Designing a minibinder for a bacterial SRPBCC domain-containing protein

Target sequence: MADMLHAIAIEAAPAKVYRALTTAPGLQGWWTGDAKAQARVRSVAVFGFGGGATVFRMRIVKLAPGKRVEWRCLGDDKEWKGTRLRFKLKRRKGGGTELRFTHAGWRSTKGWFRLCNTTWGALMFYLKGYVETGKKRPLFSGKA

Starting binder sequence: MKINYKGFEVEVEEIPLDPKGKIALDFIFTYDPEKITKEEIEEIAEKFLDDQFEEFEKKGIDPVIVAAIEEN

Modelled complex:
């Protein structure tokens, strides 16, 4: 079993970071241009890549506005199935947000674990850039 | 490379963070589940993140930290 953890500082209020994680326009701003989501527990967020050639579905299992977001990965990818994406947001003393991201419950580090760890690092930087500047530059266009 | 944190040997590796090759450190906490629980190693890793954020703030450096928790 393995978890990957990423922690960064974002120069914006936790509420702004939370909206970037939980809304379709937000997710389209940093992750993939082909994202669908509603900020409701038990709803399914859908992330498209390559014009729909690859799709990841994730059920929202926890929402605490400005504090926590958690998704459970459904069975679209064998390695991601049953893993959880956890975002914890904490207001920093000097202003802004401390974001802690965990991709938890990987059954092995032999497959995509190391590459996904690198990709999450890039995605955290794209999230930071989007929230701080408002410029939509998702790592993945979502198009073919 | 390896460091010691509160009695735990922590593997340290370089990890790229963006398409232009910005590099950070990845701190890998490997544990034996017969000796320590998942919850206990999670607590240790969280304290490590707290310590690193405090260090970055003292130095005026924008914090970026990567870690992993891996079962032996």
């Amino acid at each position: 079993m393995a978890d990957m953890l990423h922690a960064i500082a974002i120069e914006a209020a936790p509420a702004k970071v939370y909206r970037a994680l939980t809304t379709a326009p937000g997710l389209q701003g940093w992750w993939t241009g082909d994202a669908k989501a509603q900020a409701r527990v038990r709803s399914v967020a859908v992330f498209g890549f390559g014009g729909g050639a690859t799709v990841f579905r994730m059920r929202i299992v926890k929402l605490a506005p400005g504090k926590r977001v958690e998704w459970r990965c459904l069975g679209d990818d064998k390695e991601w199935k049953g893993t959880r994406l956890r975002f914890k947001l904490k207001r920093r003393k000097g202003g802004g947000t401390e974001l802690r991201f965990t991709h938890a419950g990987w059954r092995s580090t032999k497959g995509w674990f190391r590459l996904c760890n690198t990709t999450w690092g890039a995605l955290m930087f794209y999230l930071k850039g989007y929230v701080e500047t408002g410029k939509k530059r998702p790592l993945f266009s979502g198009k073919a | 490379m390896k460091i010691n944190y509160k009695g735990f040997e922590v593997e340290v590796e370089e990890i790229p963070l963006d398409p232009k090759g910005k590099i950070a450190l990845d701190f890998i906490f490997t544990y034996d589940p017969e000796k320590i629980t998942k919850e206990e190693i999670e607590e240790i890793a969280e304290k490590f993140l707290d310590d690193q954020f405090e260090e970055f703030e003292k130095k005026g450096i924008d914090p970026v930290i990567v870690a992993a928790i891996e079962e032996n």

The target is a bacterial SRPBCC domain-containing protein, or possibly one domain of it, and the binder has 72 residues. The site centers on the target's N-terminal strand, which pairs with the binder's fourth strand through backbone hydrogen bonds. On one side, the binder's helix lies over target A7, I8, E98 and R100. On the other, its second strand and the following loop meet a helical target surface running from F113 to K128.

All structures and effects here are computed, and none rests on a binding measurement. Each variant is built on, and compared with, the best design so far, called the working design.

The modeled complex suggests that K20->E + A68->I loosens binding. Binder K20 has no lasting contact, whereas the glutamate hydrogen-bonds to target Y126 and pairs with target R137. The small A68 only grazes the target's strand, while isoleucine reaches target F113. These look like gains, but binder I15 loses its packing on target N117 and T118, which may offset them. The starting design stays.

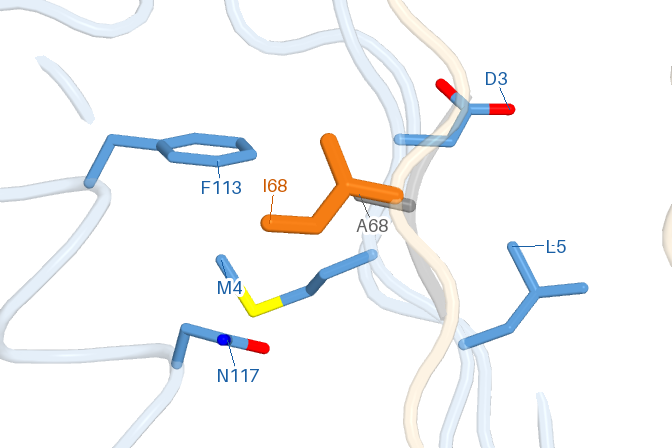
A68->I is shown with the old side chain in gray, the new one in orange, and target residues, including L5 and F113, in blue. Only one of the repeated predictions is pictured each time, with dashes for its possible hydrogen bonds; some don't hold up in repeat predictions, and the text doesn't count them.

With E42->R + I69->H, the binder is predicted to bind far less readily. Binder E42 sits near target D3, so reversing its charge looks sensible, while I69 packs on target L5 and bonds to the backbone of D3. The variant has no reliable modeled position on the target, so its new contacts cannot be read. A polar ring may be a poor partner for L5, but either change could be responsible.

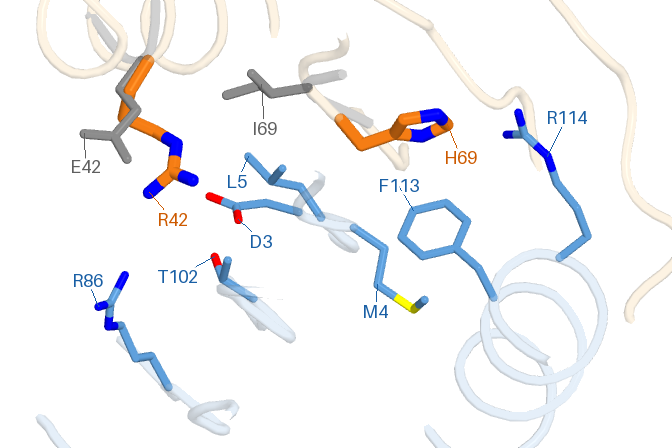
I69->H + E42->R is overlaid on the working design's pose, near target D3, M4 and L5.

Set F53->M + E71->R against the working design, and the variant is expected to bind much more weakly. In the binder's helix, methionine keeps the phenylalanine's contacts with target A7, I8 and E98 and adds A9. Near the binder's C-terminus, arginine keeps the backbone bond to target M1 but loses the glutamate's packing on it. These modest shifts hardly explain so large a drop.

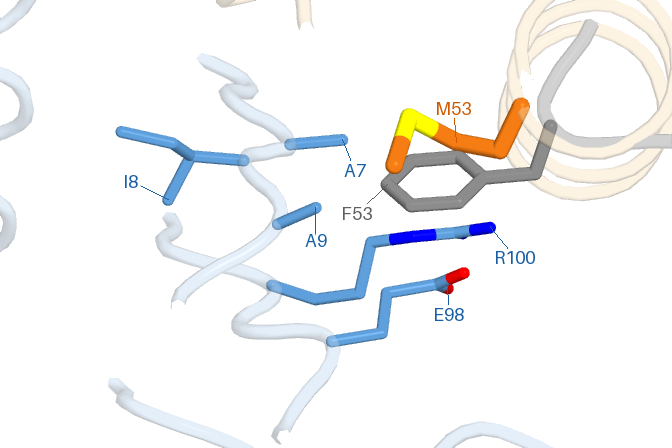
F53->M is shown beside target A7, I8, A9, E98 and R100.

The Q52->M variant shows far poorer predicted binding. Binder Q52 lies in the helix and makes no regular contact with the target, yet with methionine the complex can no longer be placed with confidence. The contacts offer no explanation.

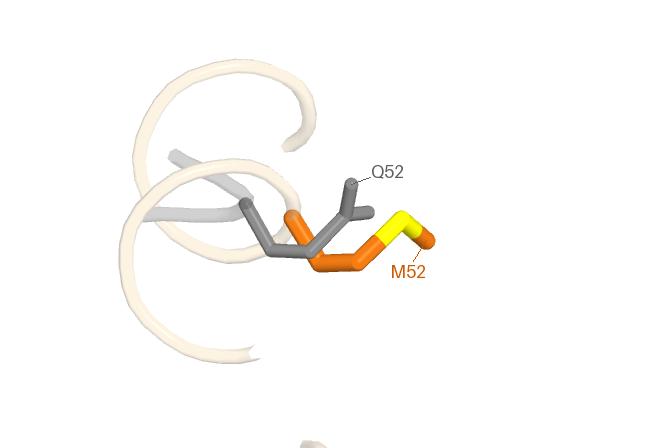
Q52->M is shown with no target residue near enough to draw.

If L17->I + E57->R is made, the binder is predicted to bind much worse. Binder L17, in the second strand, rests on target G121, and E57, in the helix, forms a salt bridge with target R92. No dependable pose emerges. Arginine would put like charges together, and isoleucine, branching nearer the backbone, may fit the helical surface differently, but the two effects cannot be separated.

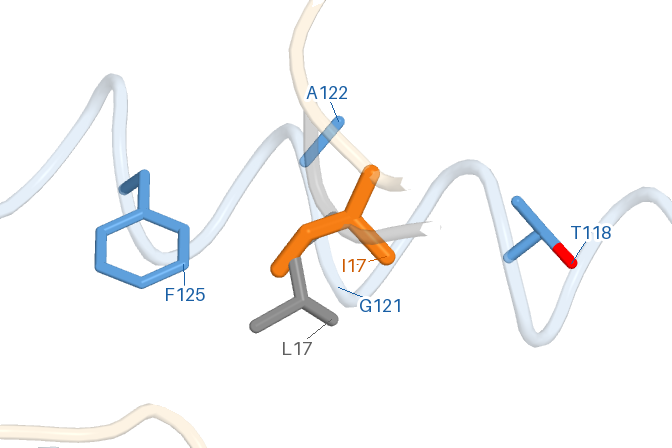
L17->I is shown beside target T118, G121, A122 and F125.

Modeling suggests that K20->E + A68->R tightens binding. Binder E20 makes no stable contact this time. R68 reaches from the fourth strand to pack on target F113, despite the like charge of target R114 nearby. Binder E13 gains a salt bridge to R114 as E70 loses one, and P63 loses its backbone bond to target A9.

This variant differs from the earlier isoleucine one only at position 68, so arginine is preferred there alongside E20. Both residues reach F113, so that contact alone is not the reason; perhaps a long, flexible chain settles against the ring more easily. Both changes enter the working design.

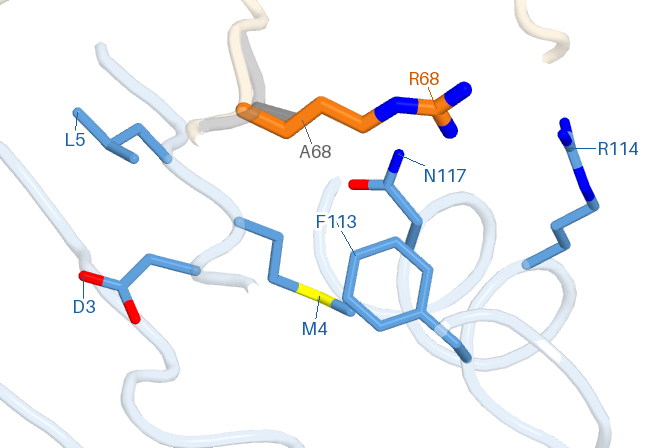
A68->R is shown beside target F113, R114 and N117.

Given L49->Y + P63->Y, the binder is expected to bind far less readily. In the helix, tyrosine keeps the leucine's contact with target R100, adds packing on L5 and A7, and hydrogen-bonds to the L5 backbone. In the loop before the fourth strand, however, the other tyrosine gives up the proline's packing on target A9 and only brushes nearby residues. The loss in the loop may outweigh the gains in the helix.

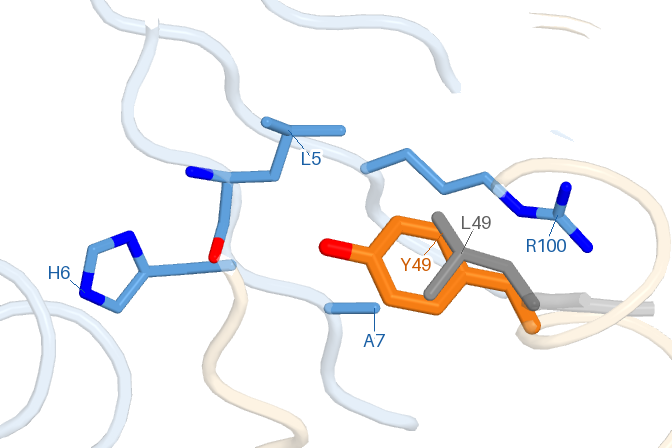
L49->Y is shown beside target L5, H6, A7 and R100.

Compare I15->L with the working design, and the variant is predicted to bind more weakly. Both side chains pack on target N117 and T118, but the adjoining contacts shift: binder P16 and D18 make new contacts with T118, while P19 leaves target Y126. Isoleucine's branched shape suits strands and may hold this segment in a better position.

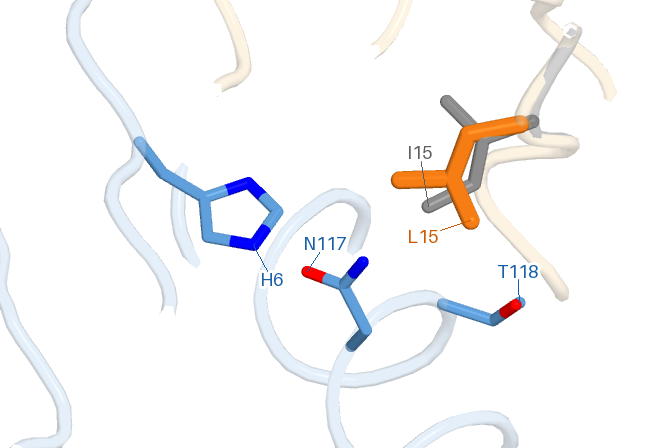
I15->L is shown beside target H6, N117 and T118.

The P63->L variant shows much poorer binding in the model. Like tyrosine, leucine loses the packing on target A9 and scarcely reaches A7, I8 and F125. Here the change stands alone, so the cost belongs to position 63. Proline's ring probably both fits against A9 and stiffens the entry into the pairing strand.

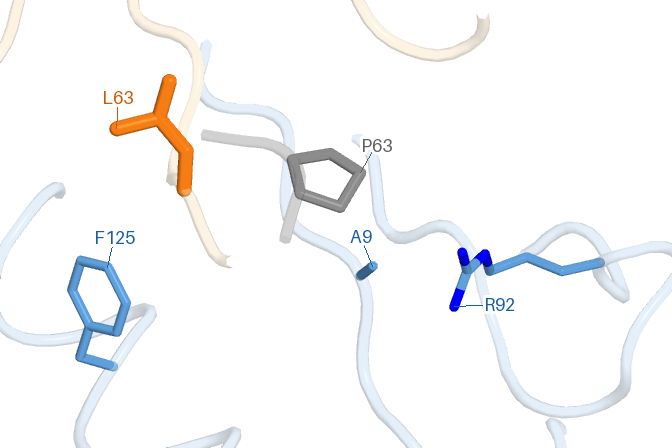
P63->L is shown beside target A9, R92 and F125.

If L49->M is made, the binder is predicted to bind better. Leucine leans on target R100, whereas methionine packs on target L5. Binder E20 also gains contact with target A122, while E46 loses a salt bridge to R100. A slender, nonpolar chain plausibly suits the leucine on the target's strand. Tyrosine reached L5 too, but the accompanying change at position 63 obscures its effect. M49 joins the working design.

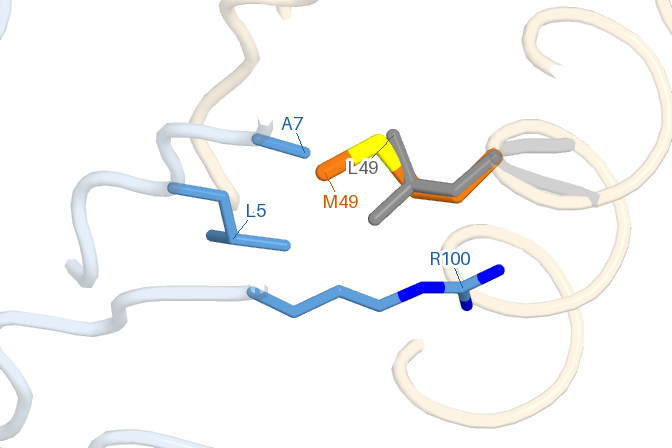
L49->M is shown beside target L5, A7 and R100.

The computed complex suggests that F53->M by itself loosens binding. Binder F53 now spans target A7, I8, E98 and R100, and methionine retains only E98. Since methionine did reach A7 and I8 earlier, the likely issue is how well it covers the patch: a broad, rigid ring may do so more steadily than a flexible chain.

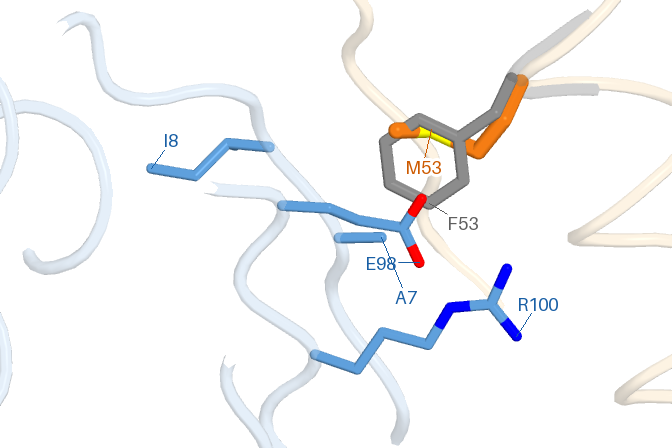
F53->M is shown beside target A7, I8, E98 and R100.

With P19->I + A67->N, the binder is predicted to bind much less readily. The binder's loop trades proline's contact with target L139 for isoleucine packing on A122, F125 and Y126, and the neighboring E20 loses target A122. N67 keeps the alanine's backbone bond to target L5. A looser loop or a polar group in the paired strand could be costly, but neither change is tested alone.

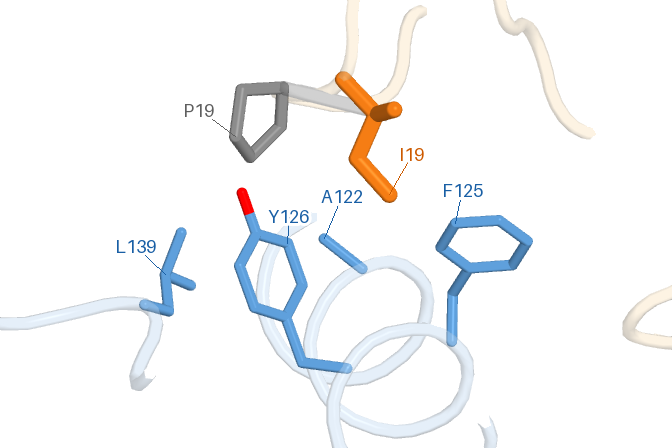
P19->I is shown beside target A122, F125, Y126 and L139.

For F53->M + A67->N versus the working design, the prediction is far weaker binding. Methionine touches target A9 and E98 but leaves A7, I8 and R100, while N67 again holds the backbone bond. The drop exceeds that of F53->M alone, suggesting that asparagine adds a cost, perhaps because it is less suited to this strand.

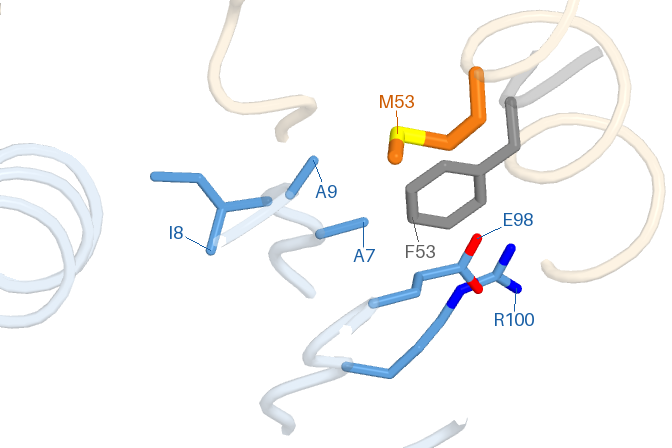
F53->M is shown beside target A7, I8, A9, E98 and R100.

The P63->L + E70->K variant shows far poorer computed binding. It replaces the binder residues that pack on target A9 and T109, at opposite ends of the pairing strand, and yields no trustworthy pose. Since P63->L is already very costly, this says little about the lysine.

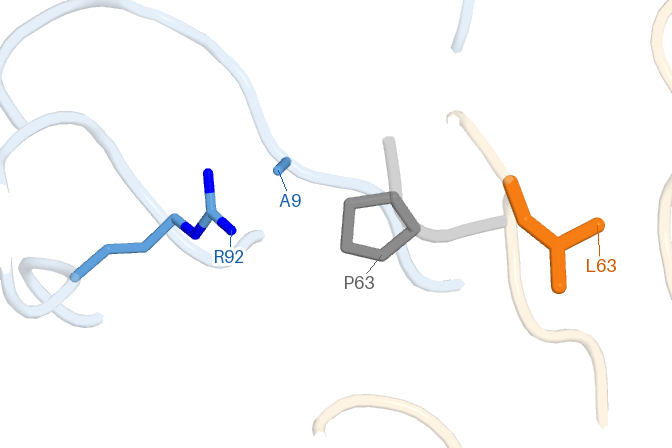
P63->L is overlaid on the working design's pose, near target A9 and R92.

If only E70->K is made, the binder is expected to bind much worse. The glutamate packs on target T109, whereas lysine contacts target A2 instead. Charge may matter as well: E70 paired with target R114 in the starting design, and lysine adds positive charge to a region already holding both R114 and binder R68.

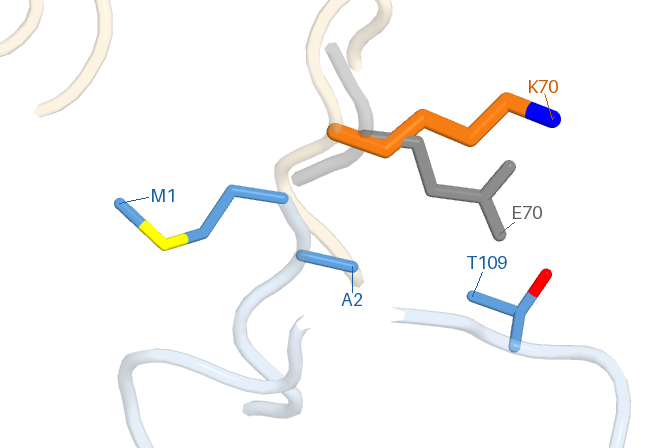
E70->K is shown beside target M1, A2 and T109.

The model suggests that I69->N greatly loosens binding. As with the histidine variant, no convincing pose remains. Asparagine could in principle still make the backbone bond to target D3, so the likelier loss is isoleucine's nonpolar packing on target L5, along with its preference for a strand.

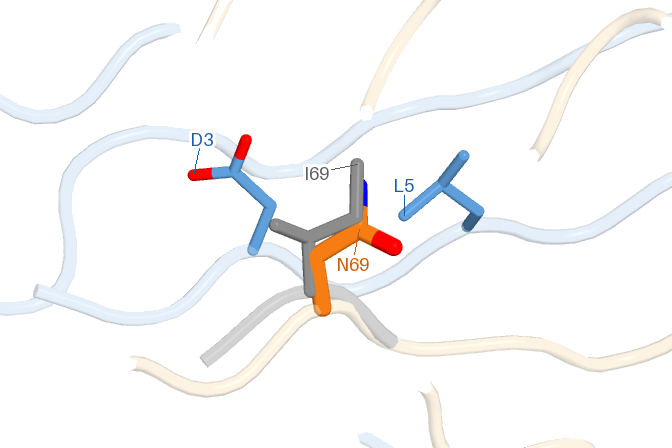
I69->N is shown beside target D3 and L5.

Carrying F53->M + D62->L, the binder is predicted to bind far less readily. Methionine keeps target A7, I8 and E98 but misses R100. In the binder's loop, leucine removes the like-charge approach to target E11, but also the salt bridge to target K128, which it hardly reaches. The drop is larger than for F53->M alone, so the bridge may be worth more than the repulsion costs.

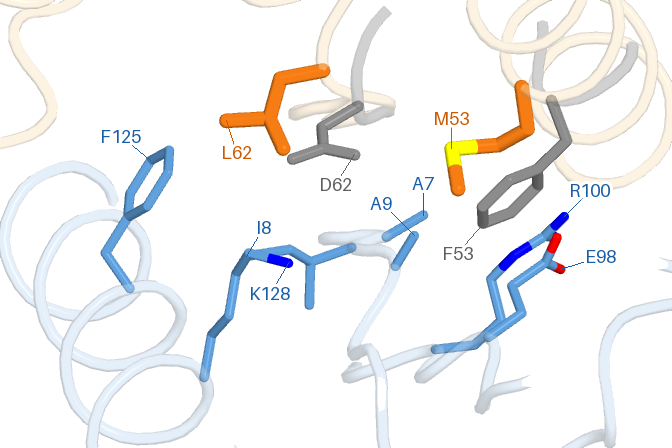
F53->M + D62->L is shown beside target A7, I8, E98, R100 and K128.

Put P19->I + F53->M next to the working design, and the variant is expected to bind much more weakly. Isoleucine again moves from target L139 to A122, F125 and Y126, and methionine again misses target R100. Binder I15 and E20 lose their contacts with target N117 and A122. As this also does worse than F53->M alone, proline may be valuable for holding the loop and its neighbors in place.

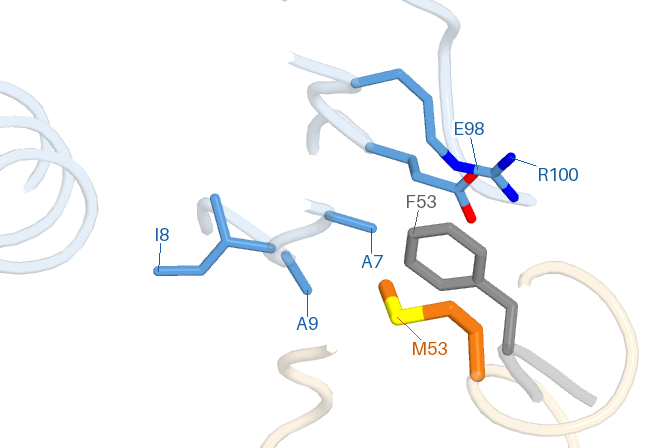
F53->M is shown beside target A7, I8, A9, E98 and R100.

The E46->A + V66->M variant shows poorer predicted binding. In the binder's helix, alanine gives up a salt bridge to target K88 and a backbone hydrogen bond with R100. In the fourth strand, methionine keeps valine's contact with target H6 and adds N117, while binder I15 loses N117. The lost polar contacts or competition for that space could each contribute.

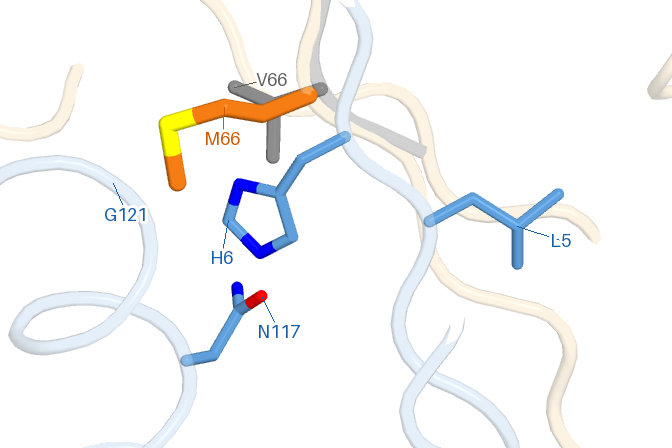
V66->M is shown beside target L5, H6, N117 and G121.

The best design overall carries K20->E + L49->M + A68->R. It is predicted to bind far better than the start, and its interface is modeled with confidence.

Final binder sequence: MKINYKGFEVEVEEIPLDPEGKIALDFIFTYDPEKITKEEIEEIAEKFMDDQFEEFEKKGIDPVIVARIEEN

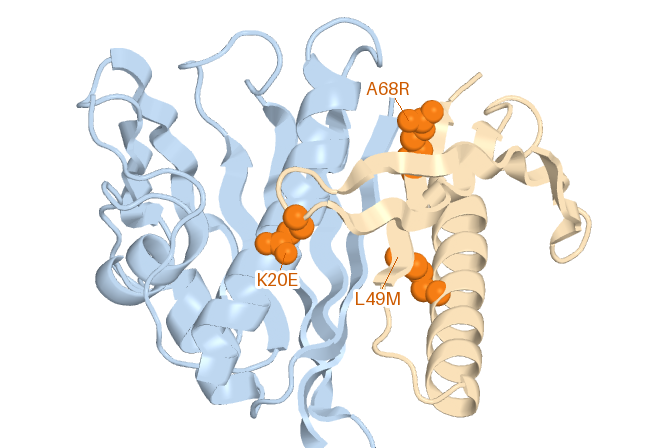
The whole final complex is shown with the target in pale blue, the binder in pale orange, and side chains that differ from the start as orange spheres.

The predictions favor a binder whose I65, A67, I69 and E71 pair backbone to backbone with the target's N-terminal strand, supported by well-fitted side chains. Target L5 is best met by the nonpolar I69 and M49, the patch around A7, I8 and E98 by the aromatic F53, and A9 by the compact P63. On the target's helical side, they favor isoleucine at binder position 15 and the long arginine at 68 against F113, accompanied by glutamate at 20. They also favor keeping binder E70 by target T109 and, on less direct evidence, P19, A67 and the acidic E46, E57 and D62 facing target K88, R92 and K128.

The predictions disfavor polar residues at binder position 69, lysine at 70, methionine at 52 or 53, and bulky replacements for P63. They also caution against judging a change by its added contacts alone, since several variants reach more of the target and are still expected to bind less well.